# Mutating a helical minibinder against a bacterial DUF2283 protein

The target is a bacterial DUF2283 domain-containing protein, or possibly one domain of it.

Target sequence: MRIRYDPEVDAMYVYIQGTPGEKVHHTQELEDGFAVDFRADGSVFGIEILDASRRLGFPRGCPEVSLEQIAFREVPTR

The site is largely hydrophobic, built from target strand residues such as I3, L30, F34, F38, I47 and I49, with helical L56 and loop residues including F58 and F72.

The binder is a 71-residue minibinder with three helices, starting from: GKKEKLSIKEEIEYAKSFYTEEEVEKNEKEIDDYFEKITKKVNLSKKQKELLYLIFLFLVFVIPVFMKLLQ

None of these binders has been made or assayed, so every structure and outcome is a prediction. Each trial mutates the parent sequence, meaning the best design so far.

## Trial 1: K9S+L44E+M67K+Q71N

Binder loop residues L44 and Q71 touch target F38 and P59 respectively. Binder M67, on helix 3, sits against target Y5, F58, C62 and V65, while K9 has no steady partner. Together, the mutations shift predicted binding sharply downward, and no reliable pose emerges. Putting charges at two hydrophobic contacts is the likely problem.

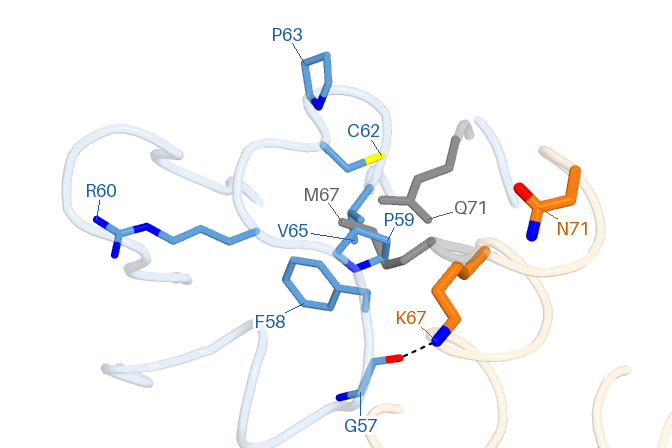
M67K and Q71N near target F58, P59, C62 and V65, with old side chains gray, new ones orange and target residues blue. Dashes in these pictures mark polar contacts in a single prediction; the description keeps to bonds found in a majority of the models.

## Trial 2: F56L+F58Q

On helix 3, binder F56 meets target F34, and binder F58 meets target M1 and I3. Honestly, this mutant looks like a step backward in the model. Its placement is uncertain, perhaps because a smaller leucine and a polar glutamine cover these greasy surfaces poorly.

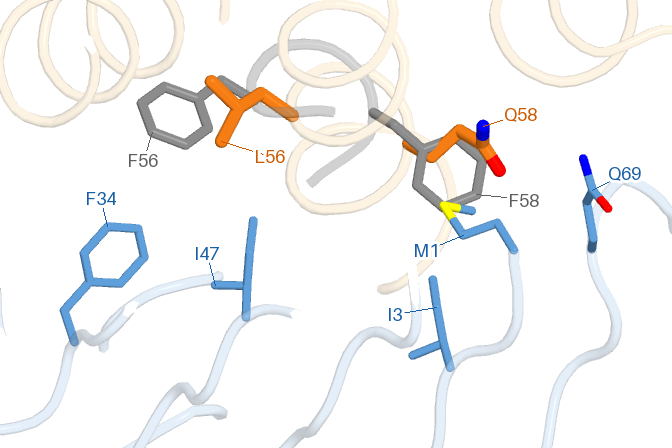
F56L and F58Q with target M1, I3 and F34.

## Trial 3: K5N+E11D+Q48A+M67R

Binder K5 and E11, on helix 1, lack steady contacts. Binder Q48, on helix 3, hydrogen-bonds to the backbone of target G42, and M67 occupies its hydrophobic patch. With these mutations, engagement will likely be impaired. No dependable pose results. Alanine cannot make that hydrogen bond and arginine brings charge into the patch, so either could contribute.

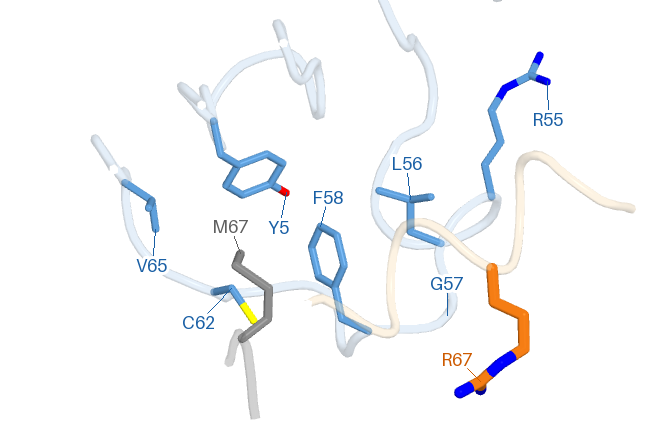
M67R, laid onto the parent's pose, near target Y5, F58, C62 and V65.

## Trial 4: M67Y

Only binder M67 changes, the residue nestled among target Y5, F58, C62 and V65. The model suggests that tyrosine leaves affinity lower than before, and it cannot settle on a pose. The patch seems to suit a flexible, nonpolar chain better than a rigid ring with a hydroxyl.

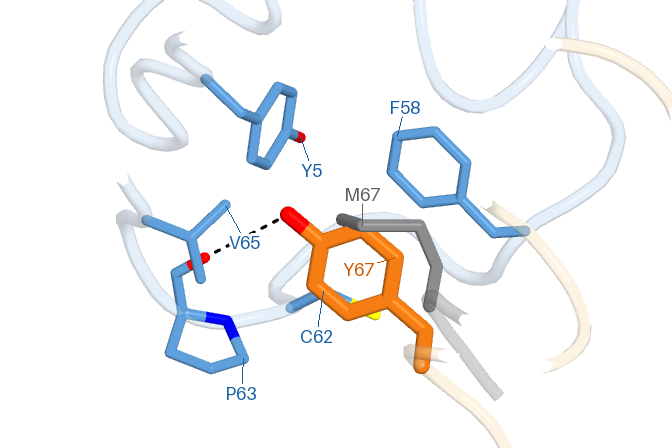
M67Y among target Y5, F58, C62 and V65.

## Trial 5: I12V+L54E

Neither binder I12 (helix 1) nor L54 (helix 3) steadily touches the target. The pair makes for a better predicted binder and becomes the parent sequence. The new residues make no steady contact either, but the pose shifts, and binder K5, Y14 and Q48 pick up target Q69, F72 and F38 respectively. The effect appears indirect, and the contacts do not reveal its cause.

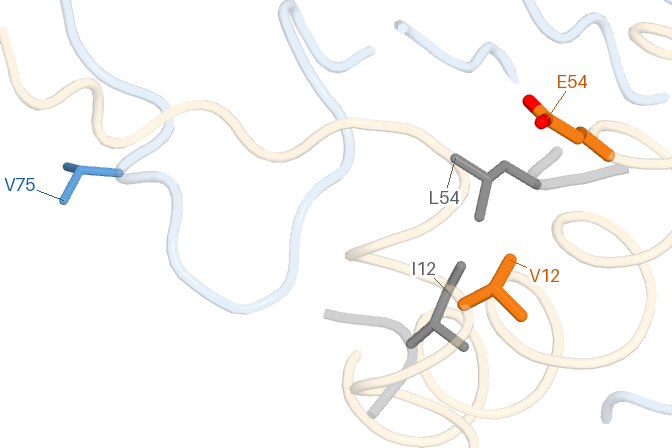
I12V and L54E, shown with target V75.

## Trial 6: Y14H+L59Q

Binder Y14, on helix 1, rests on target F72, and L59, midway along helix 3, on target F34 and I49. These mutations move predicted binding strongly in the unfavorable direction, leaving no trustworthy pose. Both make a hydrophobic contact more polar, and burying glutamine's amide may be especially costly.

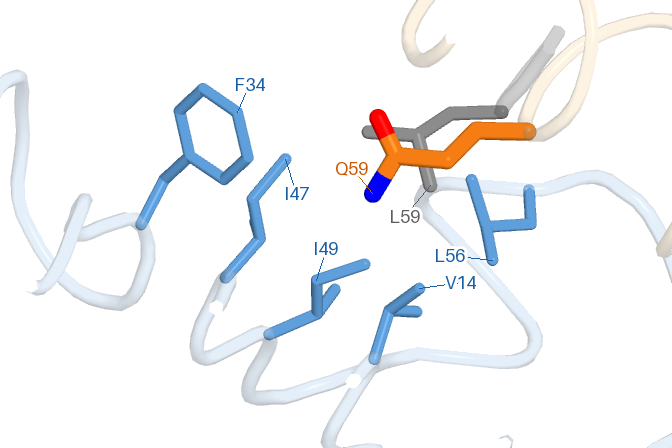
L59Q facing target V14, F34, I47, I49 and L56.

## Trial 7: V42I+V60Y

Binder V42, in the loop before helix 3, touches target Q28 and L30, while V60, on that helix, has no steady partner. This mutant looks like an improvement in the prediction and is carried forward. Binder I42 keeps the same partners and Y60 reaches target L56, though binder L44 loses target F38. Extra nonpolar coverage plausibly helps, but neither mutation is tried alone.

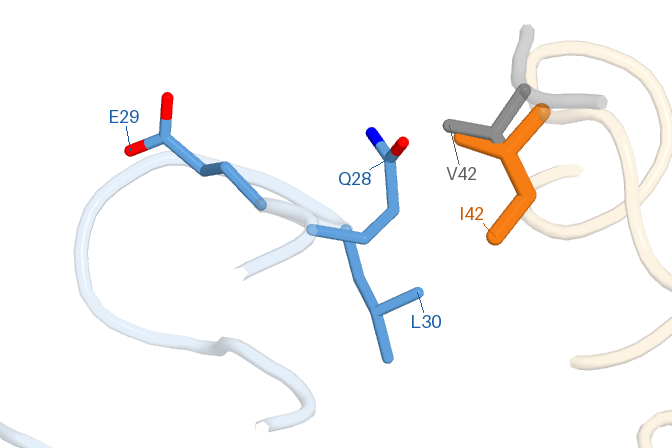
V42I beside target Q28, E29 and L30.

## Trial 8: I42P+F56I+I63P+P64F

Binder I42 touches target Q28 and L30, and F56 touches target L30 and F34. Later in helix 3, binder I63 contacts target I3, M12, L56 and F58, while P64 grazes the target. If the binder takes on all four mutations, engagement will likely be severely impaired. No convincing pose appears. Proline at 63 may both distort the helix and give up a well-buried side chain.

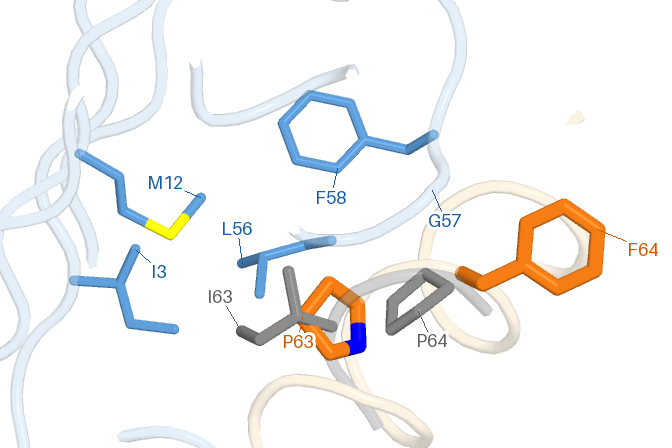
I63P and P64F, laid onto the parent's pose, near target I3, M12, L56 and F58.

## Trial 9: F56H+F58Y

Binder F56 covers target L30 and F34, and binder F58 covers target M1, I3 and I70. Modelled affinity ends up lower than before. Binder Y58 keeps its partners and adds a hydrogen bond to the target I70 backbone, but H56 retains only target F34, which binder Y34 loses. Other contacts come and go. Thinner packing around target L30 and F34 may outweigh the new bond.

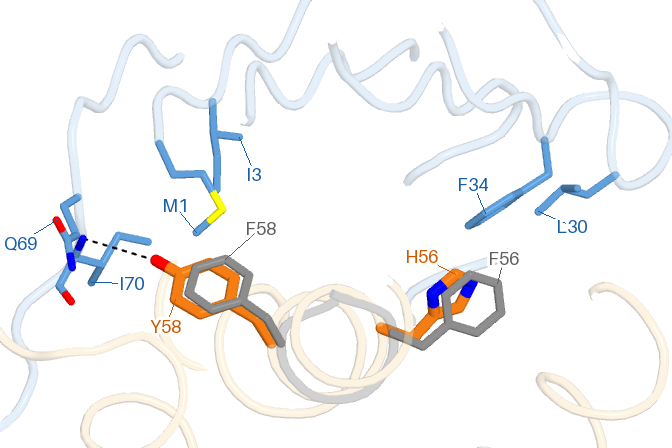
F56H and F58Y with target M1, I3, L30, F34 and I70.

## Trial 10: Y14F+A15K

Binder Y14 leans on target F72, and its neighbor A15 has no steady contact. The pair makes for a far worse predicted binder, with no well-defined pose. The contacts do not explain this, since phenylalanine keeps the ring. The missing hydroxyl or the longer, charged lysine might disturb the binder's own fold.

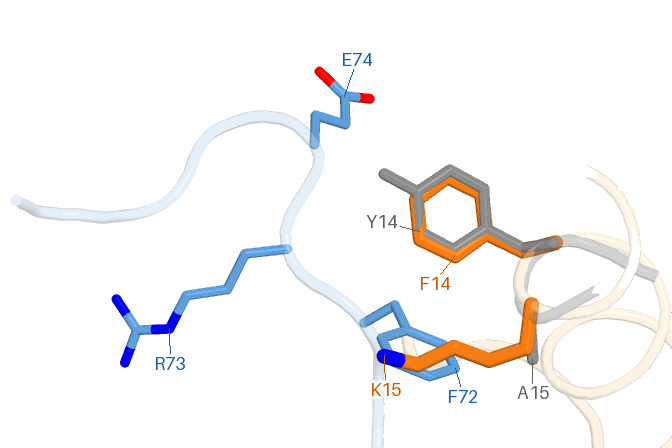
Y14F and A15K, laid onto the parent's pose, near target F72, R73 and E74.

## Trial 11: K68N

Binder K68, near the end of helix 3, lies against target P59. Asparagine leaves predicted binding about where it was, so the parent sequence stays. It still touches target P59, suggesting that this contact needs neither lysine's length nor its charge.

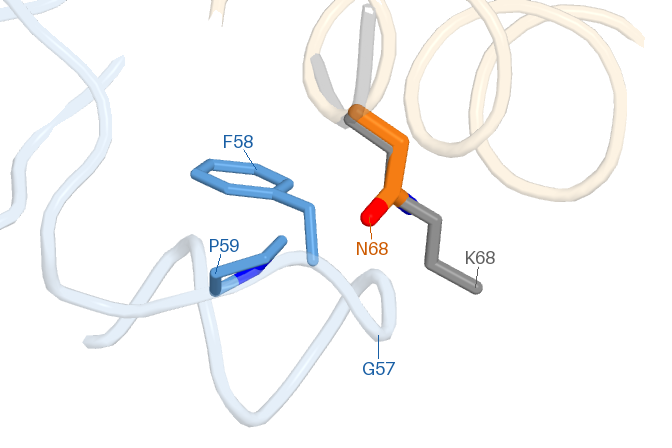
K68N beside target G57, F58 and P59.

## Trial 12: L51F

Binder L51, early in helix 3, contacts target V44. The mutant looks like a step forward in the model and becomes the parent sequence. The ring keeps target V44 and adds I16 and Q17, although binder F58 loses target I3. Phenylalanine probably fills space that leucine leaves open.

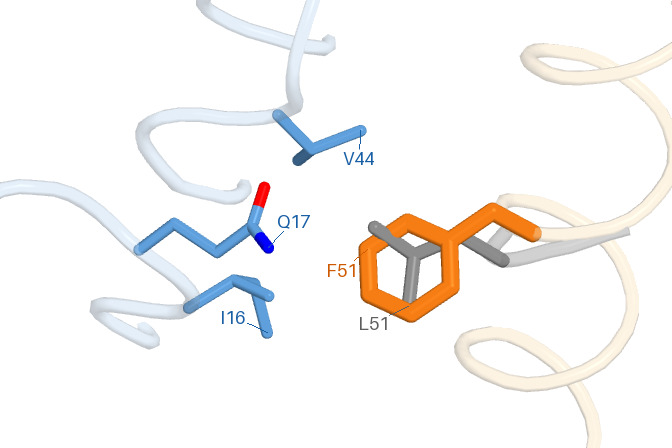
L51F against target I16, Q17 and V44.

## Trial 13: I8F+L52Y+Y60V+F66M

Binder I8, on helix 1, touches target M1. Along helix 3, binder L52, Y60 and F66 touch target V36, L56 and I70 respectively. With this set, engagement is expected to suffer badly, and the pose is unresolved. Larger rings at 8 and 52 could crowd the interface while valine gives up tyrosine's reach, but the effects cannot be separated.

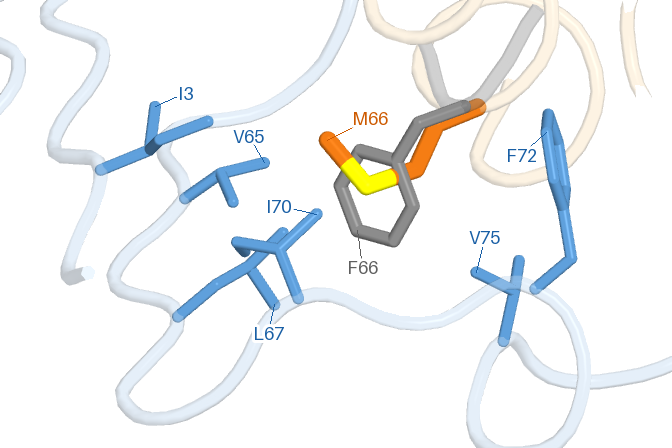
F66M near target I3, V65, L67 and I70.

## Trial 14: I8L+E11V+I38L+F56L

Binder I8 touches target M1, and E11 skims target A71 and F72. Binder I38 (helix 2) meets target L30, and F56 meets both L30 and F34. The model suggests lower affinity for this combination. The pose shifts: binder L8 and V11 sit on target F72, L38 adds target F34, and L56 loses target L30. Helix 1 gains hydrogen bonds to target R73, but binder Q48, F51 and L52 each lose a partner, apparently a poor trade.

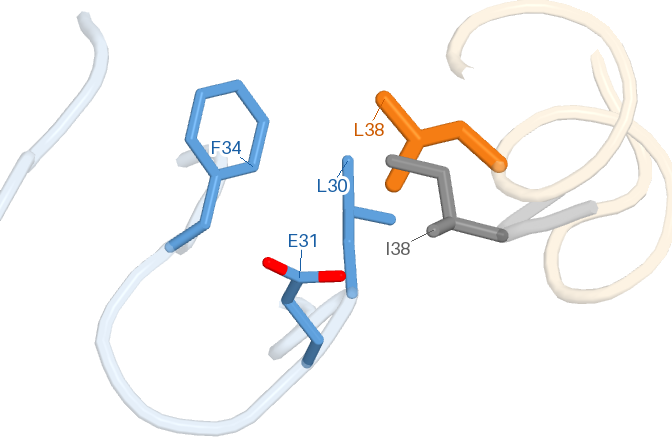
I38L beside target L30, E31 and F34.

## Trial 15: K3L+L6E+E11Q+F66I

On helix 1, binder K3 touches target E74, L6 has no steady partner, and E11 brushes target A71 and F72. Binder F66 contacts target I70. These mutations make for a better predicted binder and are kept. None of the new side chains does more than graze the target, but binder F58 regains target I3 and L70 picks up target V65. Helix 3 may seat better, though no single mutation can be credited.

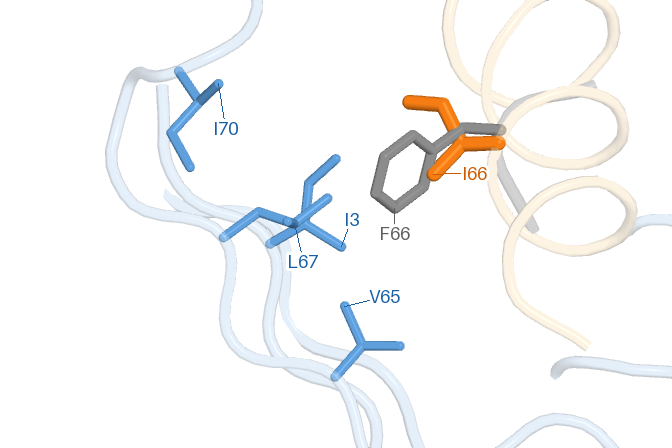
F66I near target I3, V65, L67 and I70.

## Trial 16: Q11W+L44F

Binder Q11 only skims target A71 and F72, while loop residue L44 touches target F38. The pair shifts predicted binding favorably and joins the parent sequence. Binder W11 lies across target I70, A71 and F72, and F44 spans target Q28, L30 and F38. Binder S7 also gains a hydrogen bond to the target F72 backbone. Both rings plausibly help by covering more surface.

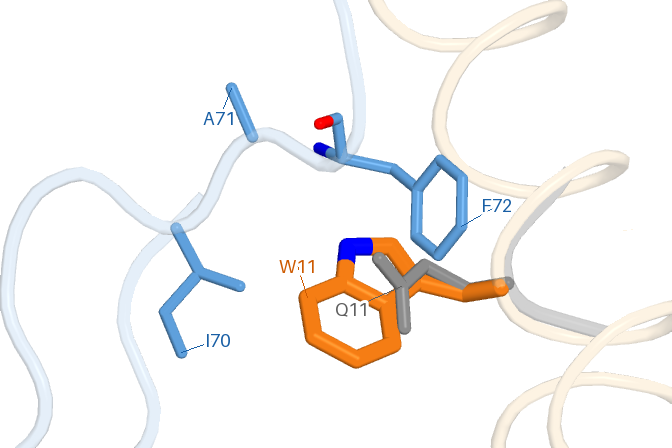
Q11W against target I70, A71 and F72.

## Trial 17: L3Y+L59F

Binder L3 has no steady contact now, and L59 sits on target F34 and I49. Honestly, the prediction looks like a big step backward. Binder Y3 stays unengaged, while F59 adds target V14 and I47. More contacts need not mean a better fit, and the ring may be too bulky for this pocket.

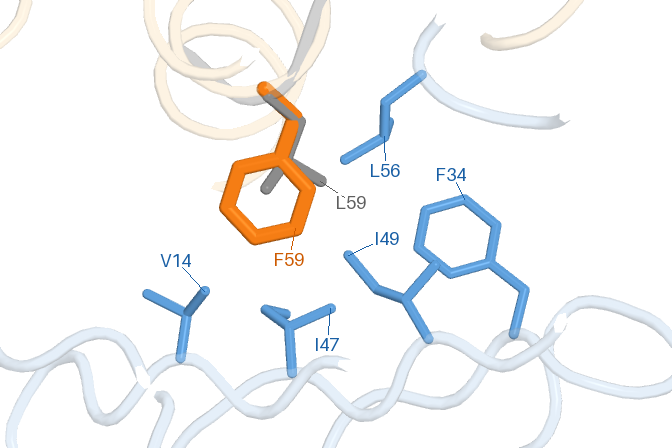
L59F among target V14, F34, I47, I49 and L56.

## Trial 18: M67K

Binder M67 is now surrounded by target Y5, M12, F58, C62 and V65. With lysine there, engagement will likely be greatly impaired, and no credible pose forms. Lysine is similarly long and flexible, so burying its charge is the probable cost. This fits the outcomes of trials 1 and 3.

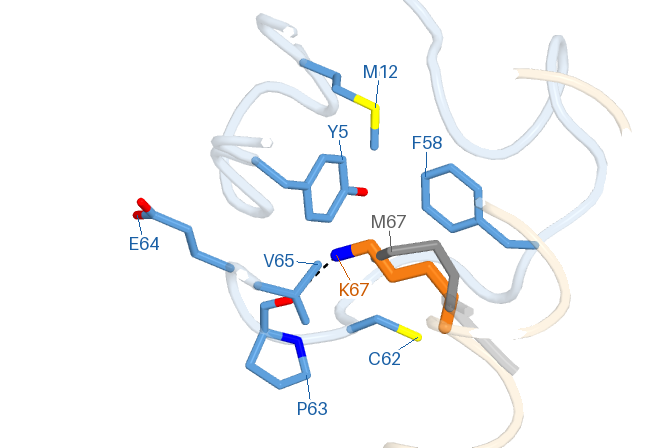
M67K among target Y5, M12, F58, C62 and V65.

## Trial 19: Q48F+L59I

Binder Q48 touches target F38 and hydrogen-bonds to the target G42 backbone, while L59 contacts target F34 and I49. The model suggests that affinity falls far below the parent's. Binder F48 gains target V44 but forfeits the hydrogen bond, and I59 trades target F34 for I47 and L56. Nearby, binder F44 loses target F38, and L52 and I55 lose target V44. The new ring may displace its neighbors, and isoleucine's branching may also fit poorly.

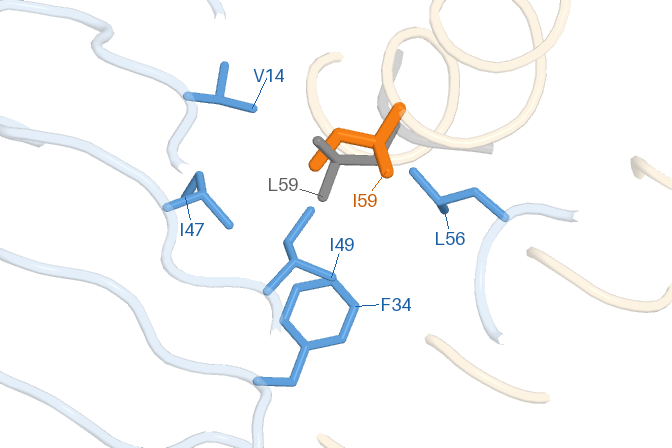
L59I among target V14, F34, I47, I49 and L56.

## What this target wants from a binder

The best design comes from trial 16. It is predicted to bind far better than the start, with a confidently modelled interface.

Its sequence: GKLEKESIKEWVEYAKSFYTEEEVEKNEKEIDDYFEKITKKINFSKKQKEFLYEIFLFLYFVIPVIMKLLQ

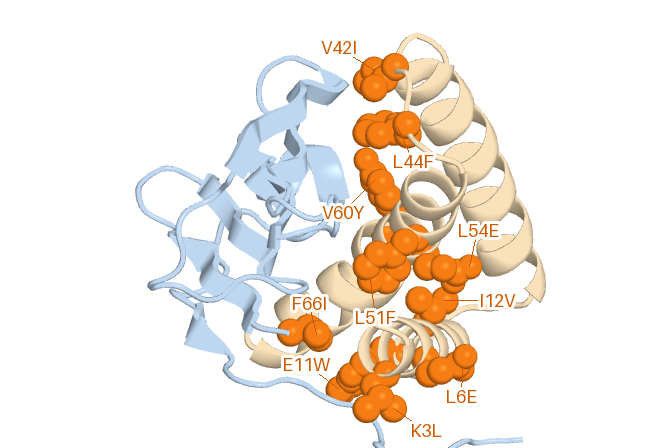
The whole final complex, with the target pale blue, the binder pale orange and side chains that differ from the start as orange spheres.

The predictions favor a hydrophobic face on binder helix 3, carried by F51, L52, I55, F56, F58, L59, I63 and M67. Single mutations give the firmest evidence: position 51 prefers phenylalanine to leucine, position 67 prefers methionine to lysine or tyrosine, and position 68 accepts lysine or asparagine.

Combined mutations suggest keeping binder L59, phenylalanine at 56 and 58, Y14 with A15, and Q48 for its backbone hydrogen bond. Around that core, the predictions favor binder W11 on the target's I70 to F72 loop, I42 and F44 near target Q28 and L30, and Y60 on target L56.

They disfavor charged or polar groups in the hydrophobic patches, proline at binder position 63, and extra bulk where the fit already appears snug.